# Changing a minibinder against an Azospirillum rhodanese domain-containing protein

The target is a rhodanese domain-containing protein from Azospirillum, possibly a single domain of it.

Target sequence: MSDYRSPTPDGIAGGETVDTPAVQSLLSQGRVIPIFVQRLERSTLPGAPWLQSKPYRQIPGSVWLPNVGMGAPDDATLAWFEAQLQRLTAGDRTRDLLFYCLSDCWLSWNAAKRALLLGYARVHWYPTGIDGWMEAGLPTEEAHPPPPPPPGPARNPSAP

Starting binder sequence: GSSSEDDEEEERVWRELKRELKAEFDGDNDELLDEAYRAFRRDGQDLRDEEDREYFIRMFISAREELMRARRR

Structure prediction before any mutation:
């Protein structure tokens, strides 16, 4: 792993911090949904396509949900995240959800925390992410973003 | 930051590539090209690198196609 480090929390209250062997165990059990949350730029033009400037790798079988871990996502992104989790789990709040991005990536912690706040009971945070996975020599696949969500009105919630 | 010579070369490569893509693809692609380039540079990519340049071109084409589809909806 050659990436520089950024401070992240030591863990995630209500969820489980996992390392690479634990991720492998979760995947072998067949119940985990691995969710890649790397950010992705969007065009400001009508249609708002993704502007993916470089290829990304993901853990095989992951779903890429860009921007759901940003610090101040708009309401449309948050609604989209909730709808995607509902779809992926078929409403089963006991499904294991695994959130990751790059090493020391705040985006994955934020996304995992949002899933906990939405009531998902089995949330796993993988702080070394795709970087730790690749360092362990494990197989990857090319990540492809889903169709982008519709753009919504810009809105930031006030302080609590 | 990079040297001023590296910045000038990168900008020259950008200006030439932008001109070529505007000539090759129908319609007004000026704003999309500028947005794509800003995203590309924000992610640390460099048009002087052949692989990065090829990826930029594919990204532009893909985004343009999506914009064209959105206009027809």
């Amino acid at each position: 792993m050659s990436d520089y480090r950024s401070p992240t929390p030591d863990g995630i209250a209500g969820g489980e911090t996992v390392d690479t062997p634990a991720v492998q165990s979760l995947l072998s059990q067949g119940r985990v949904i691995p969710i890649f949350v790397q950010r992705l730029e969007r065009s400001t033009l009508p249609g708002a396509p993704w502007l993916q400037s470089k290829p990304y790798r993901q853990i095989p079988g992951s779903v890429w949900l860009p921007n759901v871990g940003m610090g101040a996502p708009d309401d449309a992104t948050l609604a989209w995240f909730e709808a995607q989790l509902q779809r992926l789990t078929a409403g089963d709040r006991t499904r294991d959800l695994l959130f990751y991005c790059l090493s020391d990536c705040w985006l994955s912690w934020n996304a995992a925390k949002r899933a906990l706040l939405l009531g998902y009971a089995r949330v796993h945070w993988y702080p070394t992410g795709i970087d730790g996975w690749m360092e362990a020599g494990l197989p990857t696949e090319e990540a492809h973003p889903p169709p982008p969500p519709p753009p919504g009105p810009a809105r930031n919630p006030s302080a609590p | 930051g990079s040297s001023s010579e590296d910045d000038e070369e990168e900008e020259r490569v950008w200006r030439e590539l932008k001109r070529e893509l505007k000539a090759e693809f129908d319609g007004d692609n000026d704003e999309l090209l500028d947005e794509a380039y800003r995203a590309f540079r924000r992610d640390g990519q460099d048009l002087r690198d052949e692989e990065d340049r090829e990826y930029f071109i594919r990204m532009f084409i893909s985004a343009r196609e999506e914009l064209m589809r959105a206009r027809r909806r």

Every structure and binding outcome here comes from computation, and none from measurement.

## Round 1

Problem: Are the binder changes L32P, E35K and Y55H, made together, predicted to be harmful or helpful?

Solution: Very harmful, apparently. In the parent, here the starting design, helix 2 residue L32 rests on target L45, while E35 hydrogen-bonds to target S43 and T44. On binder helix 3, Y55 hydrogen-bonds to target Q52 and lies along S53, K54 and P55. The variant cannot be placed reliably. Proline may distort the helix and lysine cannot accept hydrogen bonds as glutamate does, but their effects are not separated.

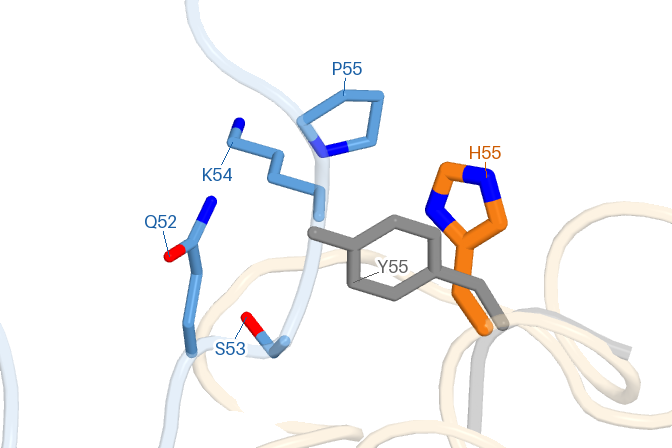
Y55H laid onto the parent's pose near target Q52, S53, K54 and P55, with the old side chain gray, the new one orange and target residues blue. Only one of the repeated predictions is pictured each time, with dashes for its possible hydrogen bonds; the text counts only contacts that most of the models share.

## Round 2

Problem: Does A39L make the design a weaker binder in the prediction?

Solution: Yes, weaker. On binder helix 2, A39 touches target E41, and leucine also reaches target L51 and S53. Binder E35 gains contact with target L51 but no longer nestles against T44, and binder Q45 leaves target K54. The larger side chain may unsettle its neighbors' fit.

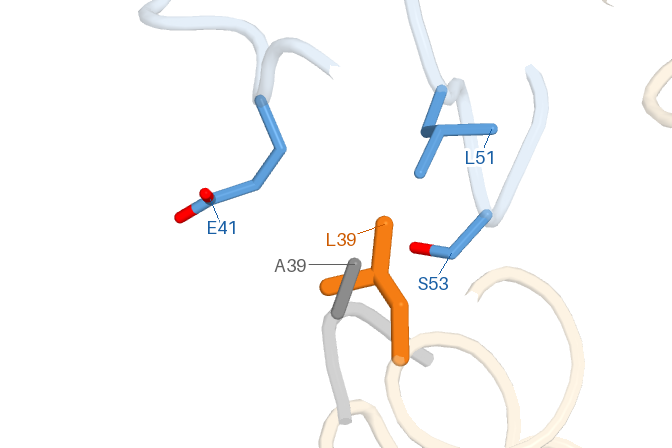
A39L beside target E41, L51 and S53.

## Round 3

Problem: What effect do A39L, Q45N and L67I have on predicted affinity?

Solution: It decreases. Binder L39 adds target L51 to its contact with E41, and binder E35 again trades packing against target T44 for L51. In the binder's loop, N45 hydrogen-bonds to the backbone of target S53, whereas glutamine leaned on K54. On helix 3, I67 keeps leucine's contacts with target L45 and P49. A39L, unfavorable alone, could account for the decline.

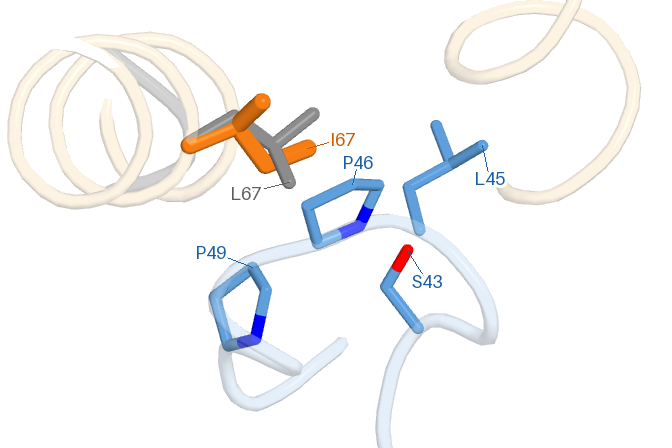
L67I near target S43, L45, P46 and P49, with the old binder laid onto the new pose.

## Round 4

Problem: Do A36K, F40W and L67F leave modelled binding better or worse than the parent's?

Solution: Far worse. In the parent, helix 2 residues A36 and F40 only graze target L51 and S53, respectively, while L67 sits against target L45 and P49. No dependable arrangement emerges for the variant. A charge beside the target's leucine or crowding by the larger rings could be responsible.

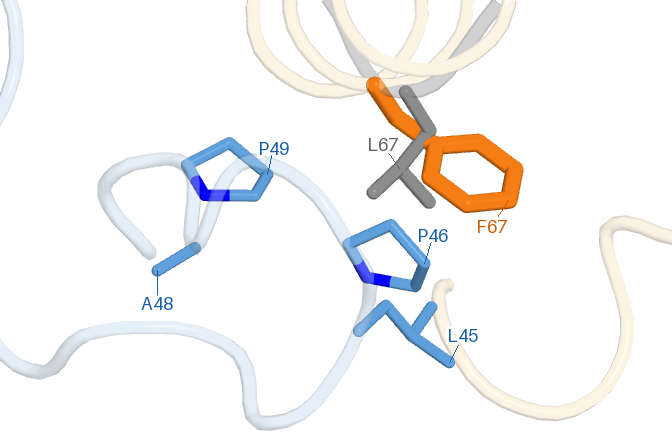
L67F beside target L45, P46, A48 and P49.

## Round 5

Problem: Are L32M, E35K and Q45W expected to improve binding?

Solution: No, they make it much worse in the prediction. They replace the binder side chains that meet target L45, the S43 and T44 pair, and K54, respectively, and the variant's position is uncertain. E35K recurs from round 1, which casts suspicion on the loss of glutamate's hydrogen bonds without isolating it.

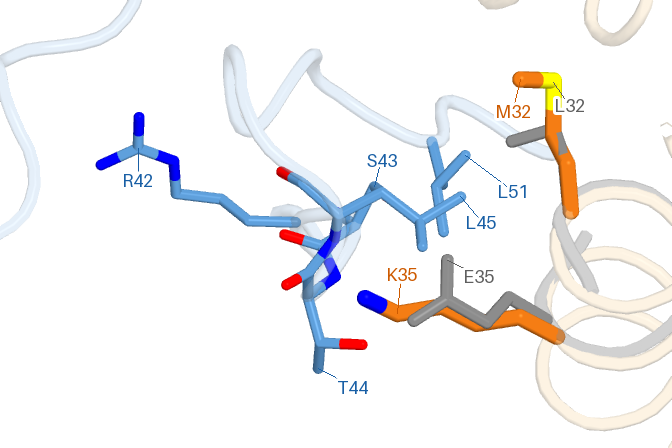
E35K and L32M laid onto the parent's pose near target R42, S43, T44, L45 and L51.

## Round 6

Problem: Is Y55R harmful or helpful to computed binding?

Solution: Very harmful, apparently. Arginine still touches target S53 and P55, but lacks tyrosine's hydrogen bond to Q52 and its contact with K54. Binder Q45 also loses target K54. A flat ring probably suits this stretch of loop better than a flexible, positive side chain near a lysine.

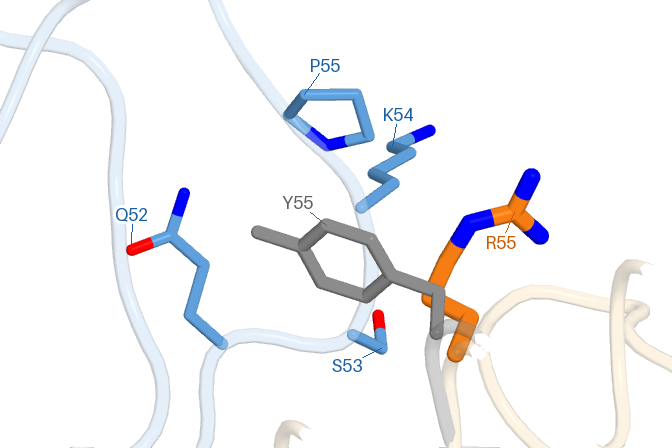
Y55R beside target Q52, S53, K54 and P55.

## Round 7

Problem: Does A70S weaken the design's hold on the target?

Solution: No, predicted binding is about unchanged, and the parent is kept. At this position on binder helix 3, alanine and serine both merely brush target P46 and G47, so the added hydroxyl seems to have little to gain or disturb.

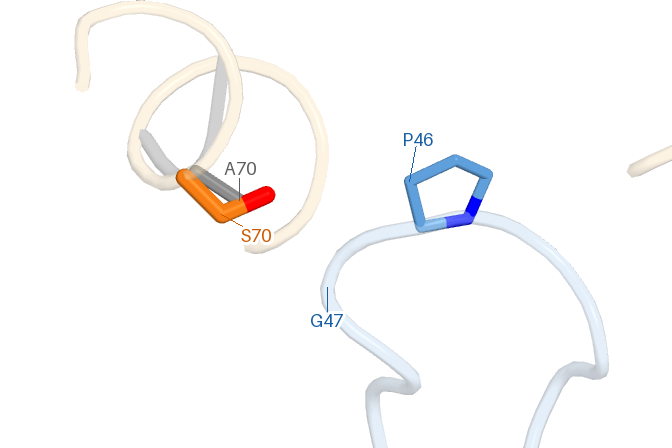
A70S beside target P46 and G47.

## Round 8

Problem: How do E31A, F40Y and A70L affect predicted affinity?

Solution: It falls sharply. The parent's E31, on helix 2, lies against target L45, while its F40 and A70 hardly reach the target. The changes trim an existing contact and enlarge two marginal side chains, but without a trustworthy model of the complex the cause stays open.

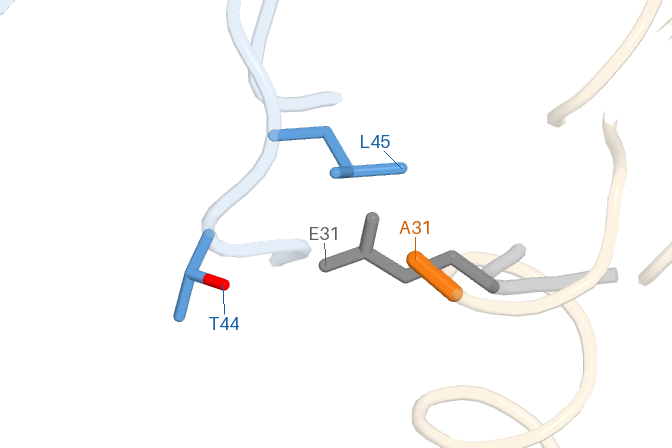
E31A beside target T44 and L45.

## Round 9

Problem: With E31K, E35Y and A63I, is binding expected to be better or worse than the parent's?

Solution: Much worse. In the parent, E31 and E35 hold the target's S43 to L45 segment, and A63 on helix 3 meets target P49. The variant has no convincing placement. Losing the carboxylate at binder position 35 is again a plausible cost, as is branched bulk against the proline.

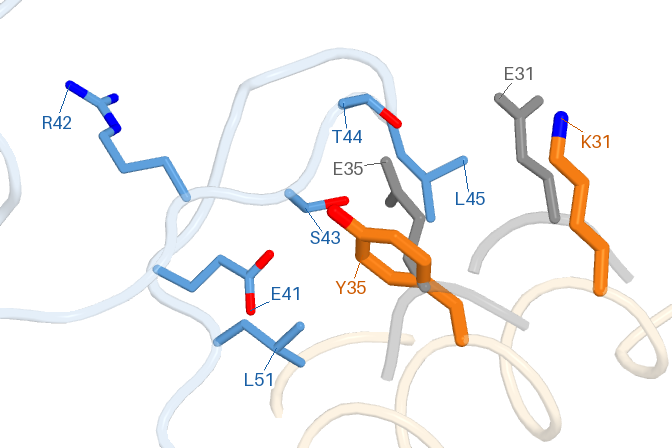
E35Y and E31K near target E41, R42, S43, T44, L45 and L51.

## Round 10

Problem: Do E31Q, A39V and E66Y improve predicted binding?

Solution: Yes, and this variant becomes the parent. Binder Q31 keeps the contact with target L45, and V39 reaches target L51 as well as E41. On helix 3, where glutamate touched only target P49, Y66 spreads across G47, P49 and P148. Aromatic rings often stack well on prolines, and valine may add nonpolar contact without the disturbance leucine seemed to cause. No single change can be given the credit.

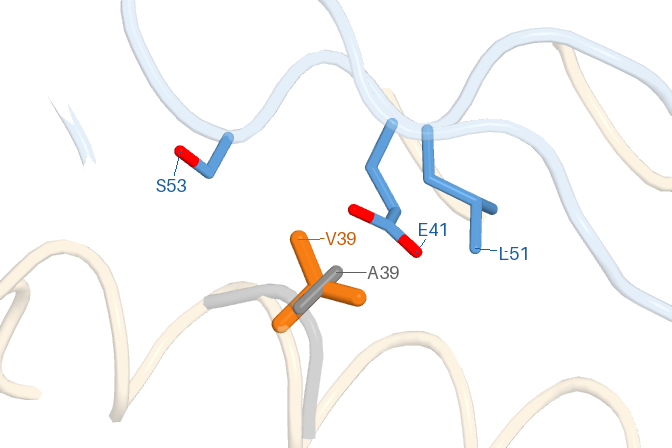
A39V beside target E41, L51 and S53.

## Round 11

Problem: Is Q45D predicted to be harmful or helpful?

Solution: Strongly harmful, it appears. In the current parent, loop residue Q45 hydrogen-bonds to the backbone of target S53 and leans on K54. Aspartate instead forms a salt bridge with target K54, and binder D43 gains a backbone hydrogen bond to that lysine. These gains do not explain the result. Perhaps an exposed charge pair is poor compensation for an amide that can donate a hydrogen bond.

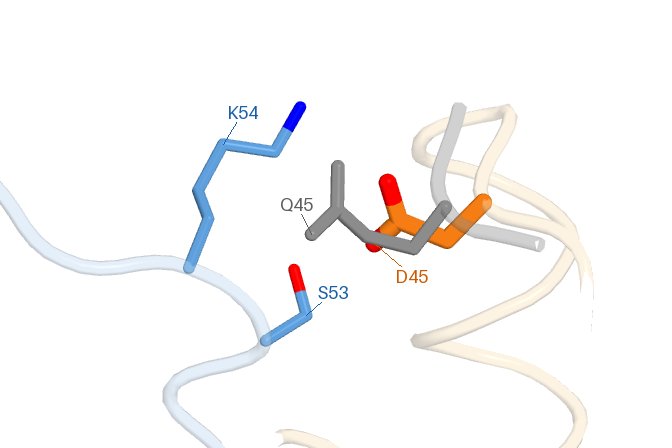
Q45D beside target S53 and K54.

## Round 12

Problem: Does M59F make the design a weaker binder in the model?

Solution: Yes, far weaker. On binder helix 3, M59 runs along target L51, Q52 and S53, and phenylalanine keeps only the first two. Binder F40 gains target S53, but V39 loses target E41 and Q45 loses target K54. A rigid ring may follow this loop less easily than methionine does.

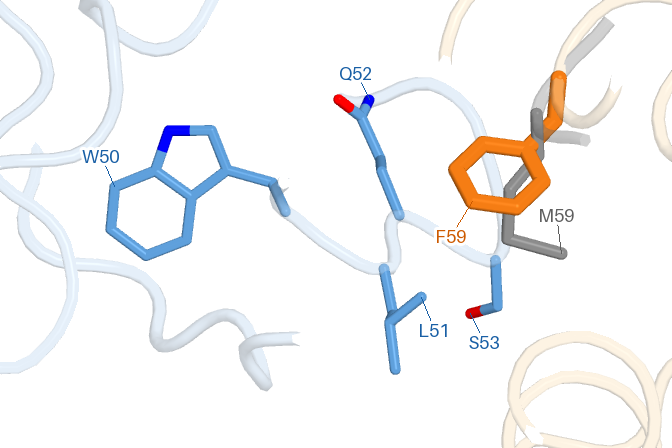
M59F beside target W50, L51, Q52 and S53.

## Round 13

Problem: What does A36L do to computed affinity?

Solution: It raises it, and the change joins the parent. Alanine on binder helix 2 scarcely reached target L51, whereas leucine settles against it. Binder Q31 gains a hydrogen bond to target T44, and F40 now meets target S53. In exchange, binder Q45 loses target K54, and M59 loses target L51 and S53. Pairing two leucines likely shields enough nonpolar surface to help outweigh those losses.

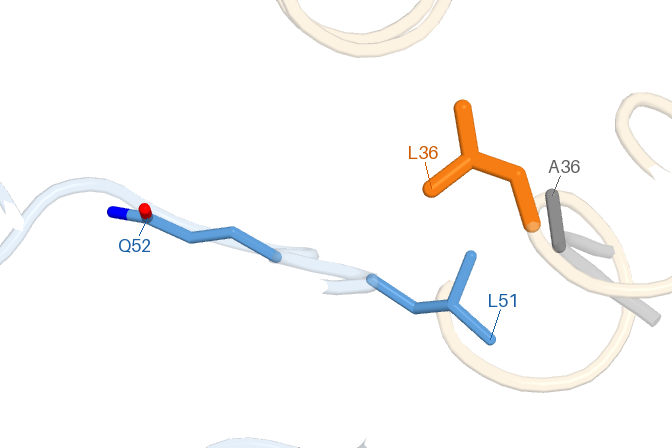
A36L beside target L51 and Q52.

## Round 14

Problem: Do L32M, V39L and Y55K leave predicted binding better or worse than the parent's?

Solution: Far worse. Binder M32 still touches target L45, and L39 extends beyond target E41 and L51 to Q52 and S53. Binder K55 keeps target K54 and P55 but gives up S53 and the hydrogen bond to Q52. Although binder M59 gains contacts, L36, Q45 and A63 lose their packing against target L51, S53 and P49, respectively. Rounds 2 and 6 suggest that both the leucine and the missing tyrosine contribute.

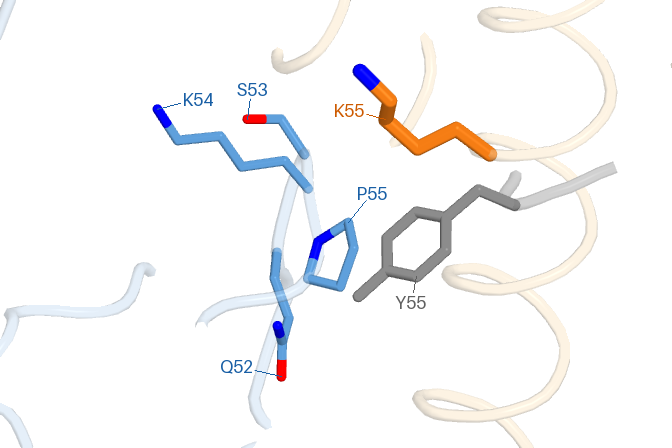
Y55K beside target Q52, S53, K54 and P55.

## Round 15

Problem: Does M59F improve modelled binding now that the parent carries L36?

Solution: No, it makes it worse. Methionine here touches only target Q52, while phenylalanine also reaches W50 and L51. Binder Y55 gains packing against target Q52, and Y66 hydrogen-bonds to the backbone of target G47. The contacts leave the decline unexplained, but methionine is preferred in both parents.

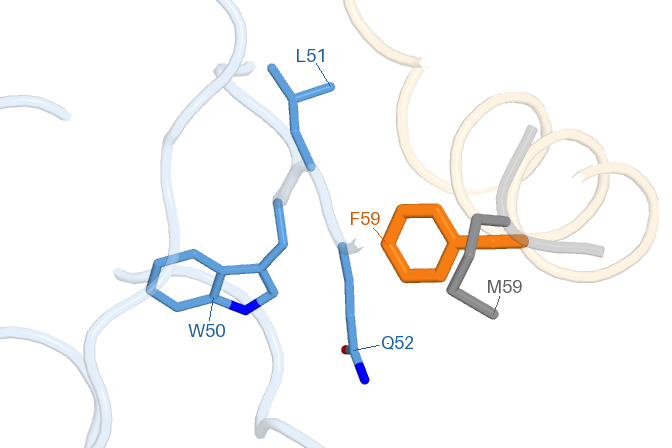
M59F beside target W50, L51 and Q52.

## Round 16

Problem: Is F40W harmful or helpful to predicted binding?

Solution: Harmful, apparently. Either ring on binder helix 2 rests on target S53, so the contacts offer no clear reason. Tryptophan may simply be harder to accommodate, with no new partner to repay its bulk.

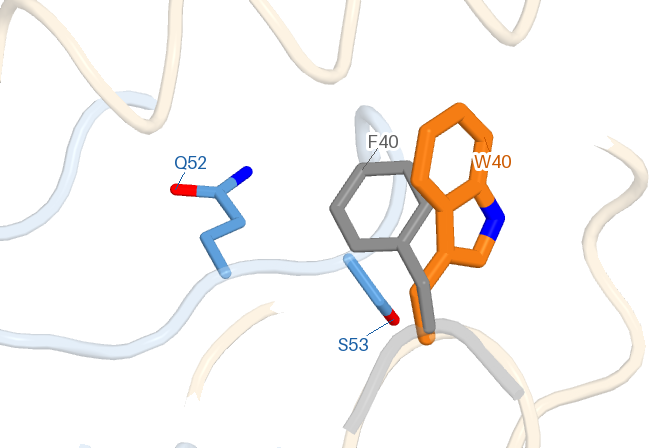
F40W beside target Q52 and S53.

## Round 17

Problem: Are E35D, V39A and F40Q expected to weaken binding?

Solution: Yes, greatly. The shorter binder D35 keeps a hydrogen bond to target S43 and contact with L51, but loses the bonds to T44. Binder A39 hardly reaches target E41 and L51. Binder Q40 and Y66 gain hydrogen bonds to the backbone of target Q52 and G47, respectively, yet binder Q45 and Y55 lose target S53. Reduced reach along helix 2 is a plausible cause, though the changes are not separated.

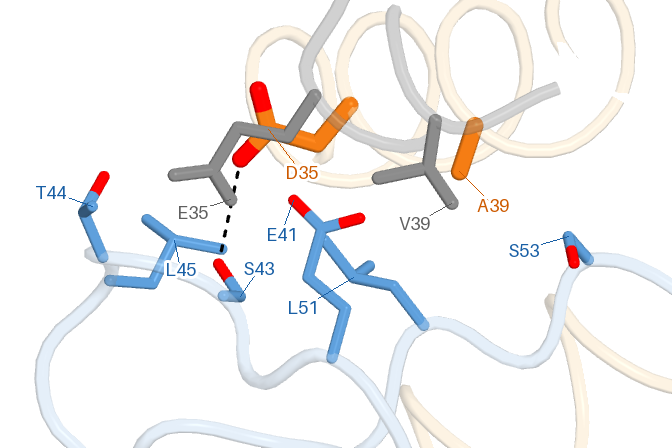
E35D and V39A near target E41, S43, T44, L45, L51 and S53.

## What this target wants from a binder

The best design comes from round 13 and carries E31Q, A36L, A39V and E66Y. Its predicted binding is far better than the starting design's, and its interface is modelled with confidence.

Final binder sequence: GSSSEDDEEEERVWRELKRELKAEFDGDNDQLLDELYRVFRRDGQDLRDEEDREYFIRMFISAREYLMRARRR

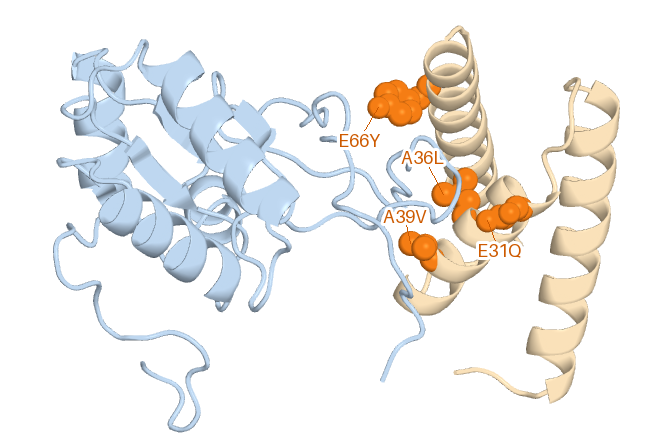
The final complex, with the target pale blue, the binder pale orange and the side chains from E31Q, A36L, A39V and E66Y as orange spheres.

The predictions favor a binder that holds the target loop from E41 to P55 through fitted nonpolar contacts and hydrogen bonds. Binder L36 and V39 cover target L51, while L32 and L67 meet target L45. A small A63 and an aromatic Y66 lie against target P49, with the tyrosine also reaching P148. Of the retained changes, only A36L is shown to help alone.

On the polar side, the favored design keeps binder E35, long enough to bond with both target S43 and T44, and Y55, whose ring follows the loop while it bonds to target Q52. Binder Q31 bonds to target T44, binder D43 and the neutral Q45 bond to target S53, and binder R42 pairs with target E41.

Single changes argue against leucine at binder position 39, tryptophan at 40, aspartate at 45, arginine at 55 and phenylalanine at 59. Every replacement of E35 also fares badly, though always alongside other changes. Extra contacts alone do not ensure better predicted binding, and added bulk seems to pay only where the neighboring side chains can accommodate it.